The target is an MD-2-related lipid-recognition domain-containing protein from the sea cucumber Stichopus japonicus. The site is a surface of β-strands, bordered by loops that carry aromatic and acidic side chains.

Target sequence: MIRCNAAVWRLNLVLLMTASVAFMFRISGPDDPCEVNITGLWADGLKLSVDPNPPRLDVQETVNMSLYVYEDLWFGTFTVHLENKLSGETYENVGSLCGKHESPLCPLKKGETLSFHETAVIPSTFVDKGIYSGNIKAFNEDDVVILGLYISNCSVS

Starting minibinder, 66 residues: SAKDAAIKKWARILMALYIQLRKAYSDSRKSKDGEEREKAQREIRKLKADIATVQMIIAAIIAAPN

Backbone model:
């Protein structure tokens, strides 16, 4: 069970995206079953850094993400689907790649960079410890998957 | 719980609205004349308002006592 308010839904989407994407930069130890795959037409244009890495609950976490724009982007969205394999709890969310309200980041022209910078504390009251699998997908206005982040069996402690 | 189930139900509605919003932007880009473009722009405005309403409903459910 996941509990959020509407402002926290948008912040939790950012926070859960942050946690999910940060597993992409986690250097797996010998006993870490975490698998992270980045797919999509724009995957090669993704740069992501997280601090601390690996991410930690209840401490300040900074995420910097940039995505090279390979084709004009008039509007884009992302979806989040995560499952805590220990509890069976699921999290689903959706948001705009273009920012809120007037869509201030879009349109983006081919050759530009879509940037995301967030600093937040990921509260353990919103993200339970456990083993997570799921995906974050980004779509353009034509329903094309431009980015897919897939994680499997990634621990959060 | 009924609260968590309601939140998940509205989150799925929100996802469907964002899918429709992507299509409305695509329609605006592909429009051939001013009438088609204005129709798509009206749809964009409507969907943005619906999305804001659903986000407020979710916030209200989360904030509700008990």

All structures and outcomes here are computational predictions, and none has been tested experimentally.

The starting binder lays its first helix across the site. Its Leu14, Met15 and Tyr18 gather around target Val94, while its residues from Leu21 to Lys30 meet target Trp74 and Phe75 and the acidic loop of Glu141, Asp142 and Asp143. Each step makes one mutation in the reference, meaning the best design so far, and is judged against it.

## Step 1: p.Arg29Phe

Binder Arg29 rests against target Trp74 and Glu141 and forms salt bridges with Glu141 and Asp142. Replacing it with phenylalanine gives a large predicted loss. The ring still touches Trp74, but the salt bridges are gone, which suggests that aromatic contact cannot stand in for positive charge beside this loop.

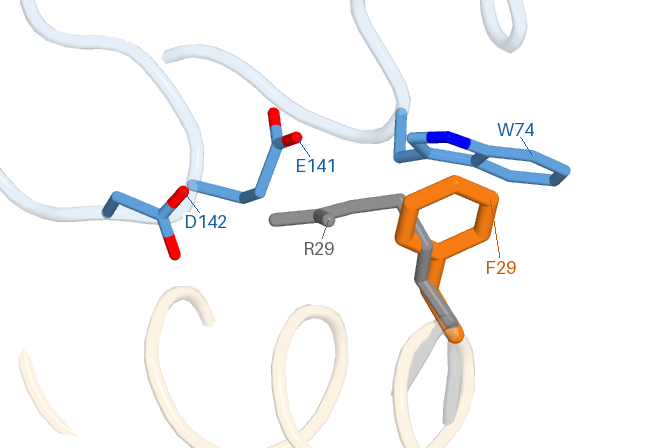
The p.Arg29Phe site, with the old side chain in gray, the new one in orange and target Trp74, Glu141 and Asp142 in blue. Throughout, dashed lines are the polar contacts of just the one model drawn; the description keeps to bonds found in a majority of the models.

## Step 2: p.Leu21Tyr

Tyrosine replaces binder Leu21, which lies against target Phe75. The predicted loss is large. The variant cannot be placed reliably on the target, so its contacts are unknown; perhaps the longer, rigid side chain does not fit beside Phe75.

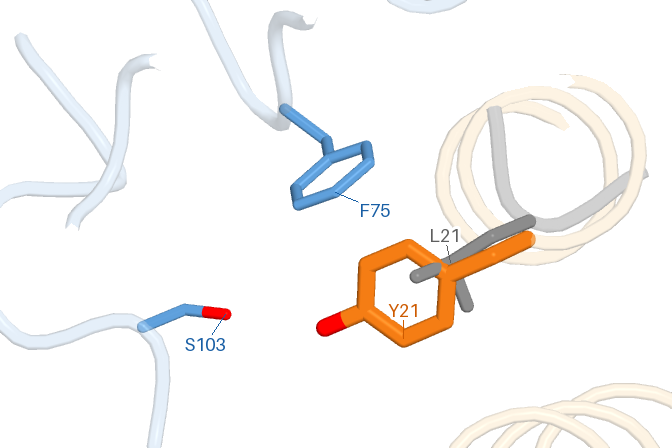
Mutation p.Leu21Tyr, superposed on the reference, near target Phe75 and Ser103.

## Step 3: p.Tyr25Leu

One helical turn along, binder Tyr25 also leans on target Phe75. Leucine here brings a large predicted loss, and no dependable binding geometry emerges. Hydrophobic character alone seems insufficient, possibly because Phe75 is better covered by a broad aromatic ring.

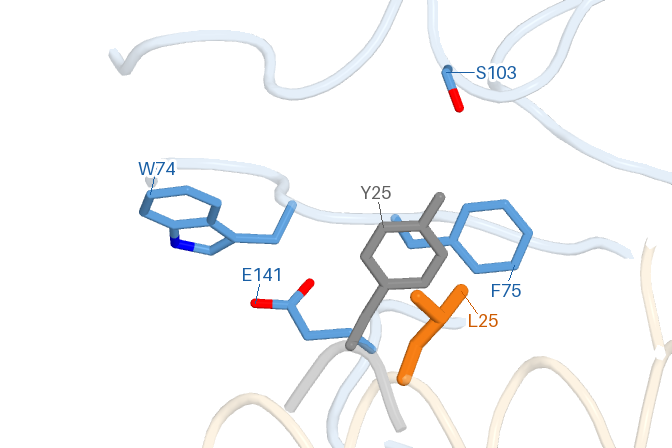
Mutation p.Tyr25Leu among target Trp74, Phe75, Ser103 and Glu141.

## Step 4: p.Arg29Ser

Binder Arg29, the partner of target Trp74, Glu141 and Asp142, now becomes a small, polar serine. A large predicted loss follows, with the binder's position left uncertain. Serine and phenylalanine differ greatly in size and polarity, so their shared lack of positive charge is the simplest interpretation.

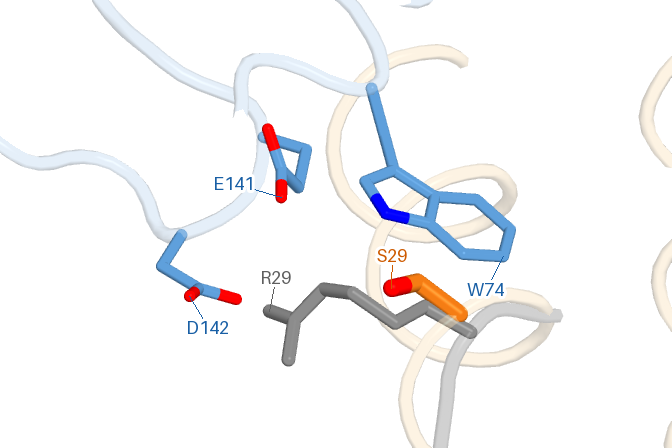
Mutation p.Arg29Ser, overlaid on the reference, with target Trp74, Glu141 and Asp142.

## Step 5: p.Arg22Ile

Binder Arg22 contacts target Phe75, Thr77, Phe139 and Glu141, hydrogen-bonds to Thr77 and forms a salt bridge with Asp143. With isoleucine in its place, the predicted loss is large. No convincing complex is modelled, probably because a short, branched hydrocarbon supplies neither arginine's reach nor its polar interactions.

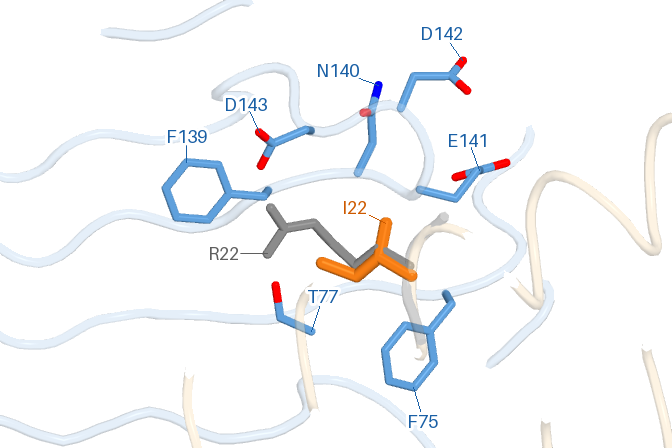
Mutation p.Arg22Ile with target Phe75, Thr77 and the stretch from Phe139 to Asp143.

## Step 6: p.Gln55Leu

Gln55 sits on the binder's second helix and has no consistent contact with the target. Changing it to leucine produces a large predicted loss and leaves the docking unresolved. The reference's contacts do not explain this.

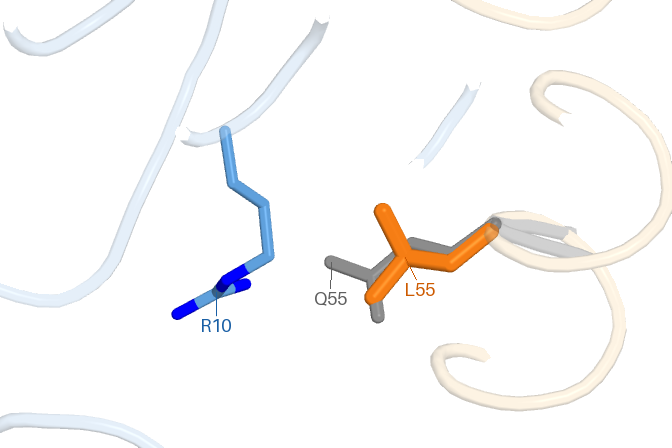
Mutation p.Gln55Leu, superposed on the reference, near target Arg10.

## Step 7: p.Leu14Met

Methionine takes the place of binder Leu14, which touches target Val94. The prediction is essentially unchanged, and the reference keeps leucine. Met14 still meets Val94, although the salt bridge from binder Arg12 to target Glu92 disappears. Either nonpolar side chain seems able to cover the valine.

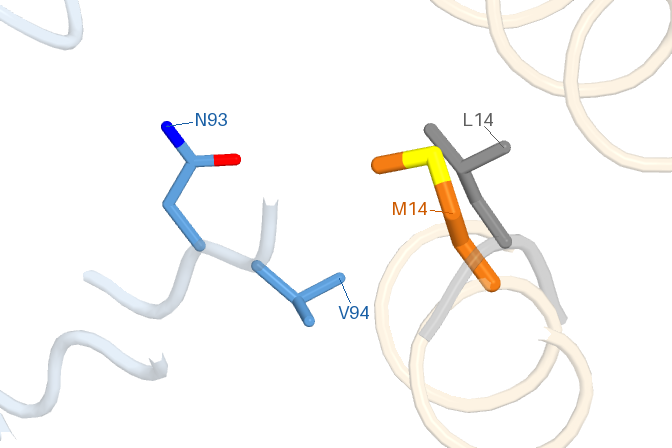
Mutation p.Leu14Met beside target Asn93 and Val94.

## Step 8: p.Ile7Leu

Ile7, near the start of the binder's first helix, makes no lasting target contact. Swapping it for leucine is neutral in the prediction and is not carried forward. Leu7 does not engage the target either, so rearranging a side chain of the same size apparently matters little.

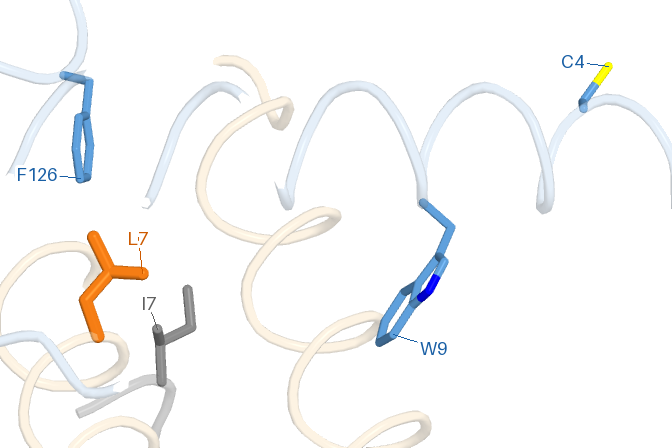
Mutation p.Ile7Leu with target Cys4, Trp9 and Phe126.

## Step 9: p.Arg22Asp

Aspartate replaces binder Arg22, which lies across target Phe75 and Phe139 and pairs with Asp143. The result is a large predicted loss, without a trustworthy placement. The acidic loop would be expected to repel a carboxylate, but uncharged isoleucine also fares badly, so losing arginine's interactions may be explanation enough.

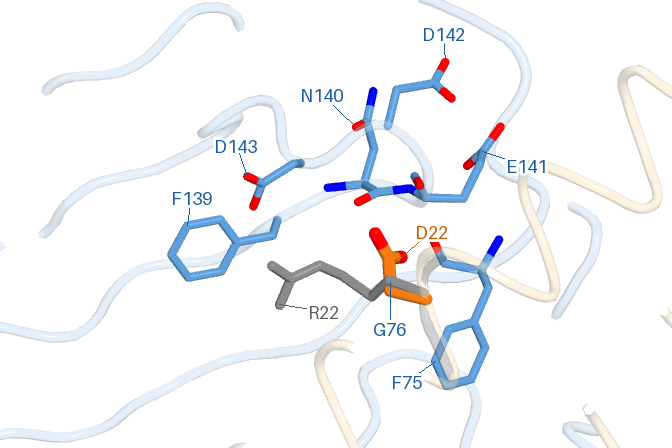
Mutation p.Arg22Asp, overlaid on the reference, with target Phe75, Phe139, Glu141 and Asp143.

## Step 10: p.Gln55Met

Binder Gln55, still without a regular partner on the target, becomes methionine. This mutation causes a large predicted loss, and the binder's orientation is unclear. Contacts again offer no explanation, though methionine and leucine both trade a polar amide for a hydrophobic group.

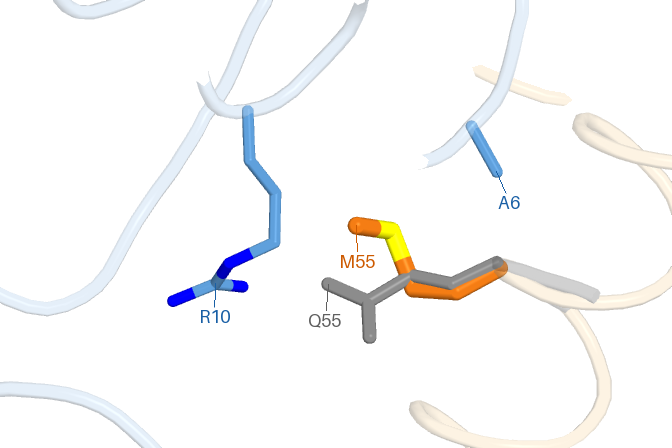
Mutation p.Gln55Met, superposed on the reference, near target Ala6 and Arg10.

## Step 11: p.Ile7Phe

Phenylalanine goes in at binder position 7, where isoleucine has no steady hold on the target. This is a predicted gain, and the variant becomes the reference. Phe7 nestles against target Tyr91 and Phe126, while the hydrogen bond from binder Lys8 to target Thr90 drops out. The larger ring probably reaches an aromatic patch that both isoleucine and leucine fall short of.

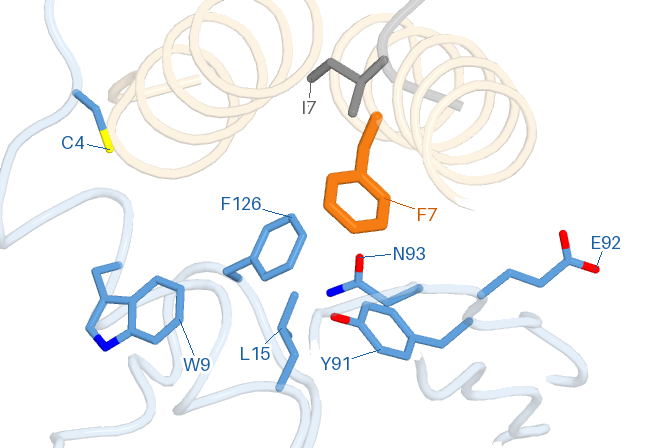
Mutation p.Ile7Phe with target residues including Trp9, Tyr91 and Phe126.

## Step 12: p.Gln55Leu

In the reference carrying Phe7, binder Gln55 just grazes target Val8. Leucine in this background gives a large predicted loss. The binder docks differently, with Leu55 against target Leu82 and Ile136. Added hydrophobic surface on the second helix may encourage a competing arrangement, which could also account for the earlier leucine and methionine results.

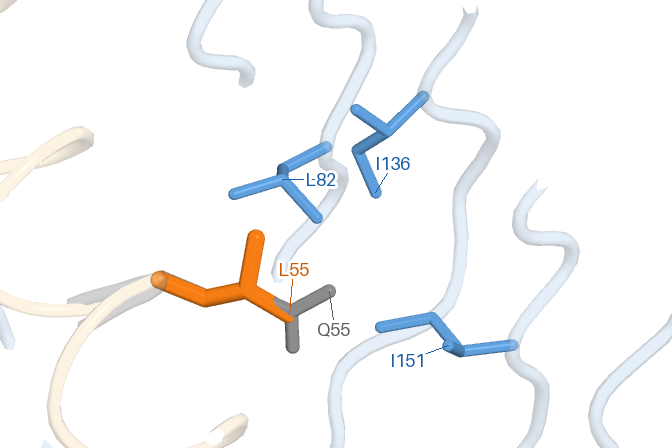
Mutation p.Gln55Leu, with the reference binder superposed on the variant, near target Leu82, Ile136 and Ile151.

## Step 13: p.Ala11Ile

Binder Ala11, a turn beyond Phe7, only brushes target Glu92 and Val94. Enlarging it to isoleucine yields a predicted gain, and the reference now carries both Phe7 and Ile11. The new side chain sits against target Glu92 and Asn93. It likely fills space over the strand that a methyl group leaves open; even polar residues offer backbone and methylene surface for packing.

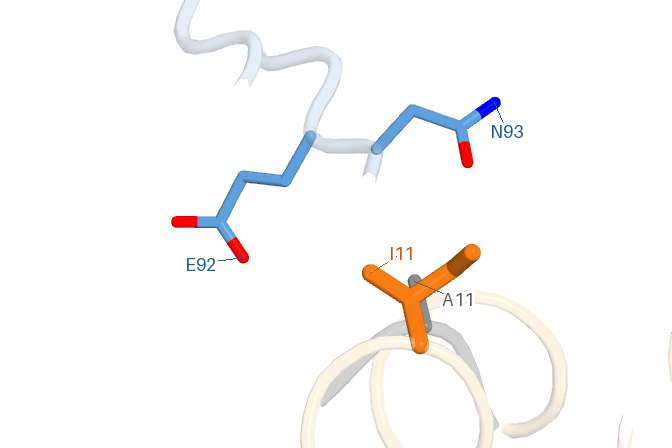
Mutation p.Ala11Ile beside target Glu92 and Asn93.

## Step 14: p.Ala60His

On the binder's second helix, histidine replaces Ala60, which has no persistent target contact. Neither a gain nor a loss is predicted, so the reference stands. His60 likewise finds no regular partner, suggesting that this position lies outside the interface.

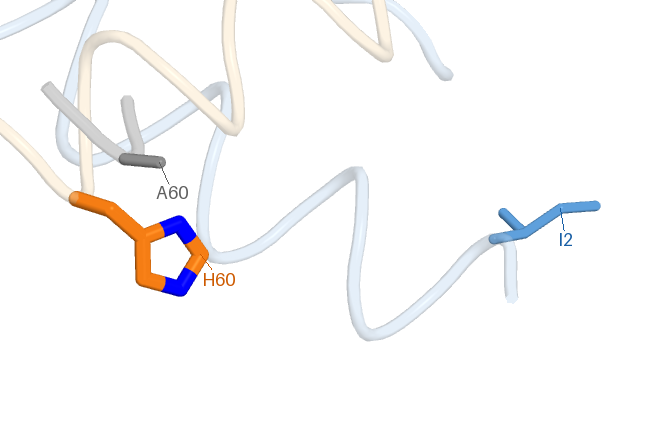
Mutation p.Ala60His with target Ile2.

## Step 15: p.Met56Ile

Binder Met56, also on the second helix, has no sustained contact with the target. Isoleucine here leads to a large predicted loss and a poorly defined complex. The contacts give no reason, though a β-branched residue might disturb the helix or the binder's internal packing.

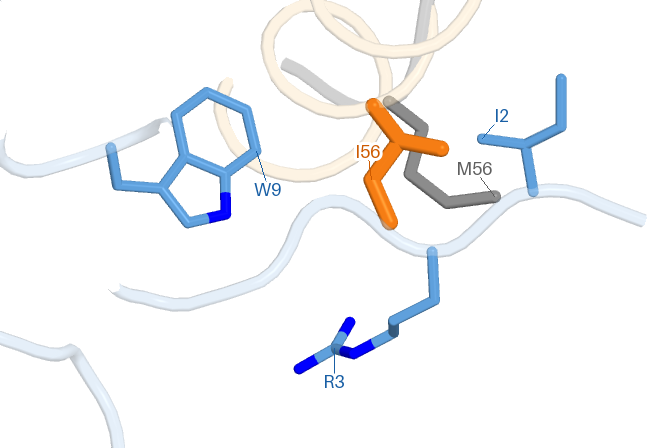
Mutation p.Met56Ile, overlaid on the reference, near target Ile2, Arg3 and Trp9.

## Step 16: p.Gln55Leu

With Phe7 and Ile11 in place, binder Gln55 rests on target Trp9. Mutating it to leucine brings a large predicted loss, and glutamine stays. The binder adopts a different pose, in which Leu55 meets target Ile136, Leu149 and Ile151. Leucine also does poorly in backgrounds that lack the Trp9 contact, so a competing hydrophobic fit is a more consistent inference than the removal of that contact.

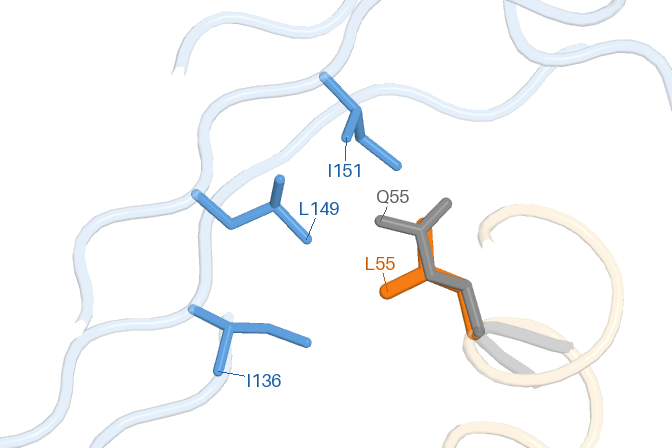
Mutation p.Gln55Leu, with the reference binder overlaid on the variant, near target Ile136, Leu149 and Ile151.

## The best design and what the target favors

The best design combines p.Ile7Phe and p.Ala11Ile. It shows a large predicted gain over the start, and its interface is modelled with confidence.

Final sequence: SAKDAAFKKWIRILMALYIQLRKAYSDSRKSKDGEEREKAQREIRKLKADIATVQMIIAAIIAAPN

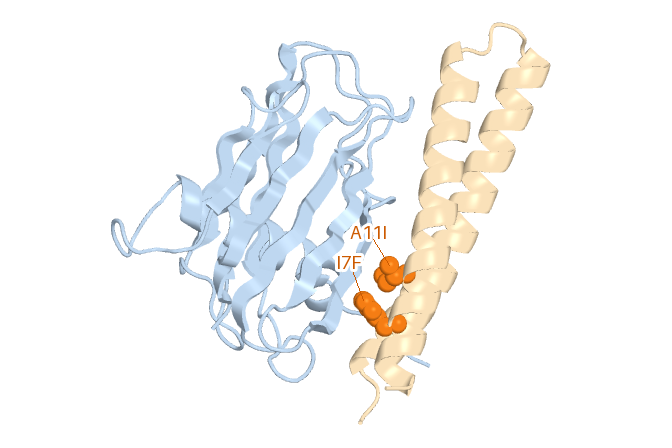
The whole final complex, with the target in pale blue, the binder in pale orange and the side chains changed by p.Ile7Phe and p.Ala11Ile as orange spheres.

The predictions favor a helix that matches the target's chemistry along its length. Near its start, binder position 7 does best with an aromatic ring against target Tyr91 and Phe126, and position 11 with a bulky aliphatic side chain over target Glu92 and Asn93. Binder position 14 accepts leucine or methionine on target Val94. Binder Met15 and Tyr18 also cover the strands, and in the final model Lys8 again hydrogen-bonds to target Thr90 while Arg12 pairs with target Glu92, though no mutation tests these residues.

Farther along, target Phe75 is best served by leucine at binder position 21 and tyrosine at 25; giving either the other's side chain is disfavored. The target's acidic loop favors long, positively charged side chains, namely binder Arg22 and Arg29, with the untested Ser26 and Lys30 also reaching target Asp142.

The predictions argue against replacing either arginine, and against assuming that the binder's second helix is free to vary. Position 60 tolerates histidine, but position 55 favors polar glutamine over leucine or methionine, and position 56 favors methionine over isoleucine despite having no steady contact with the target.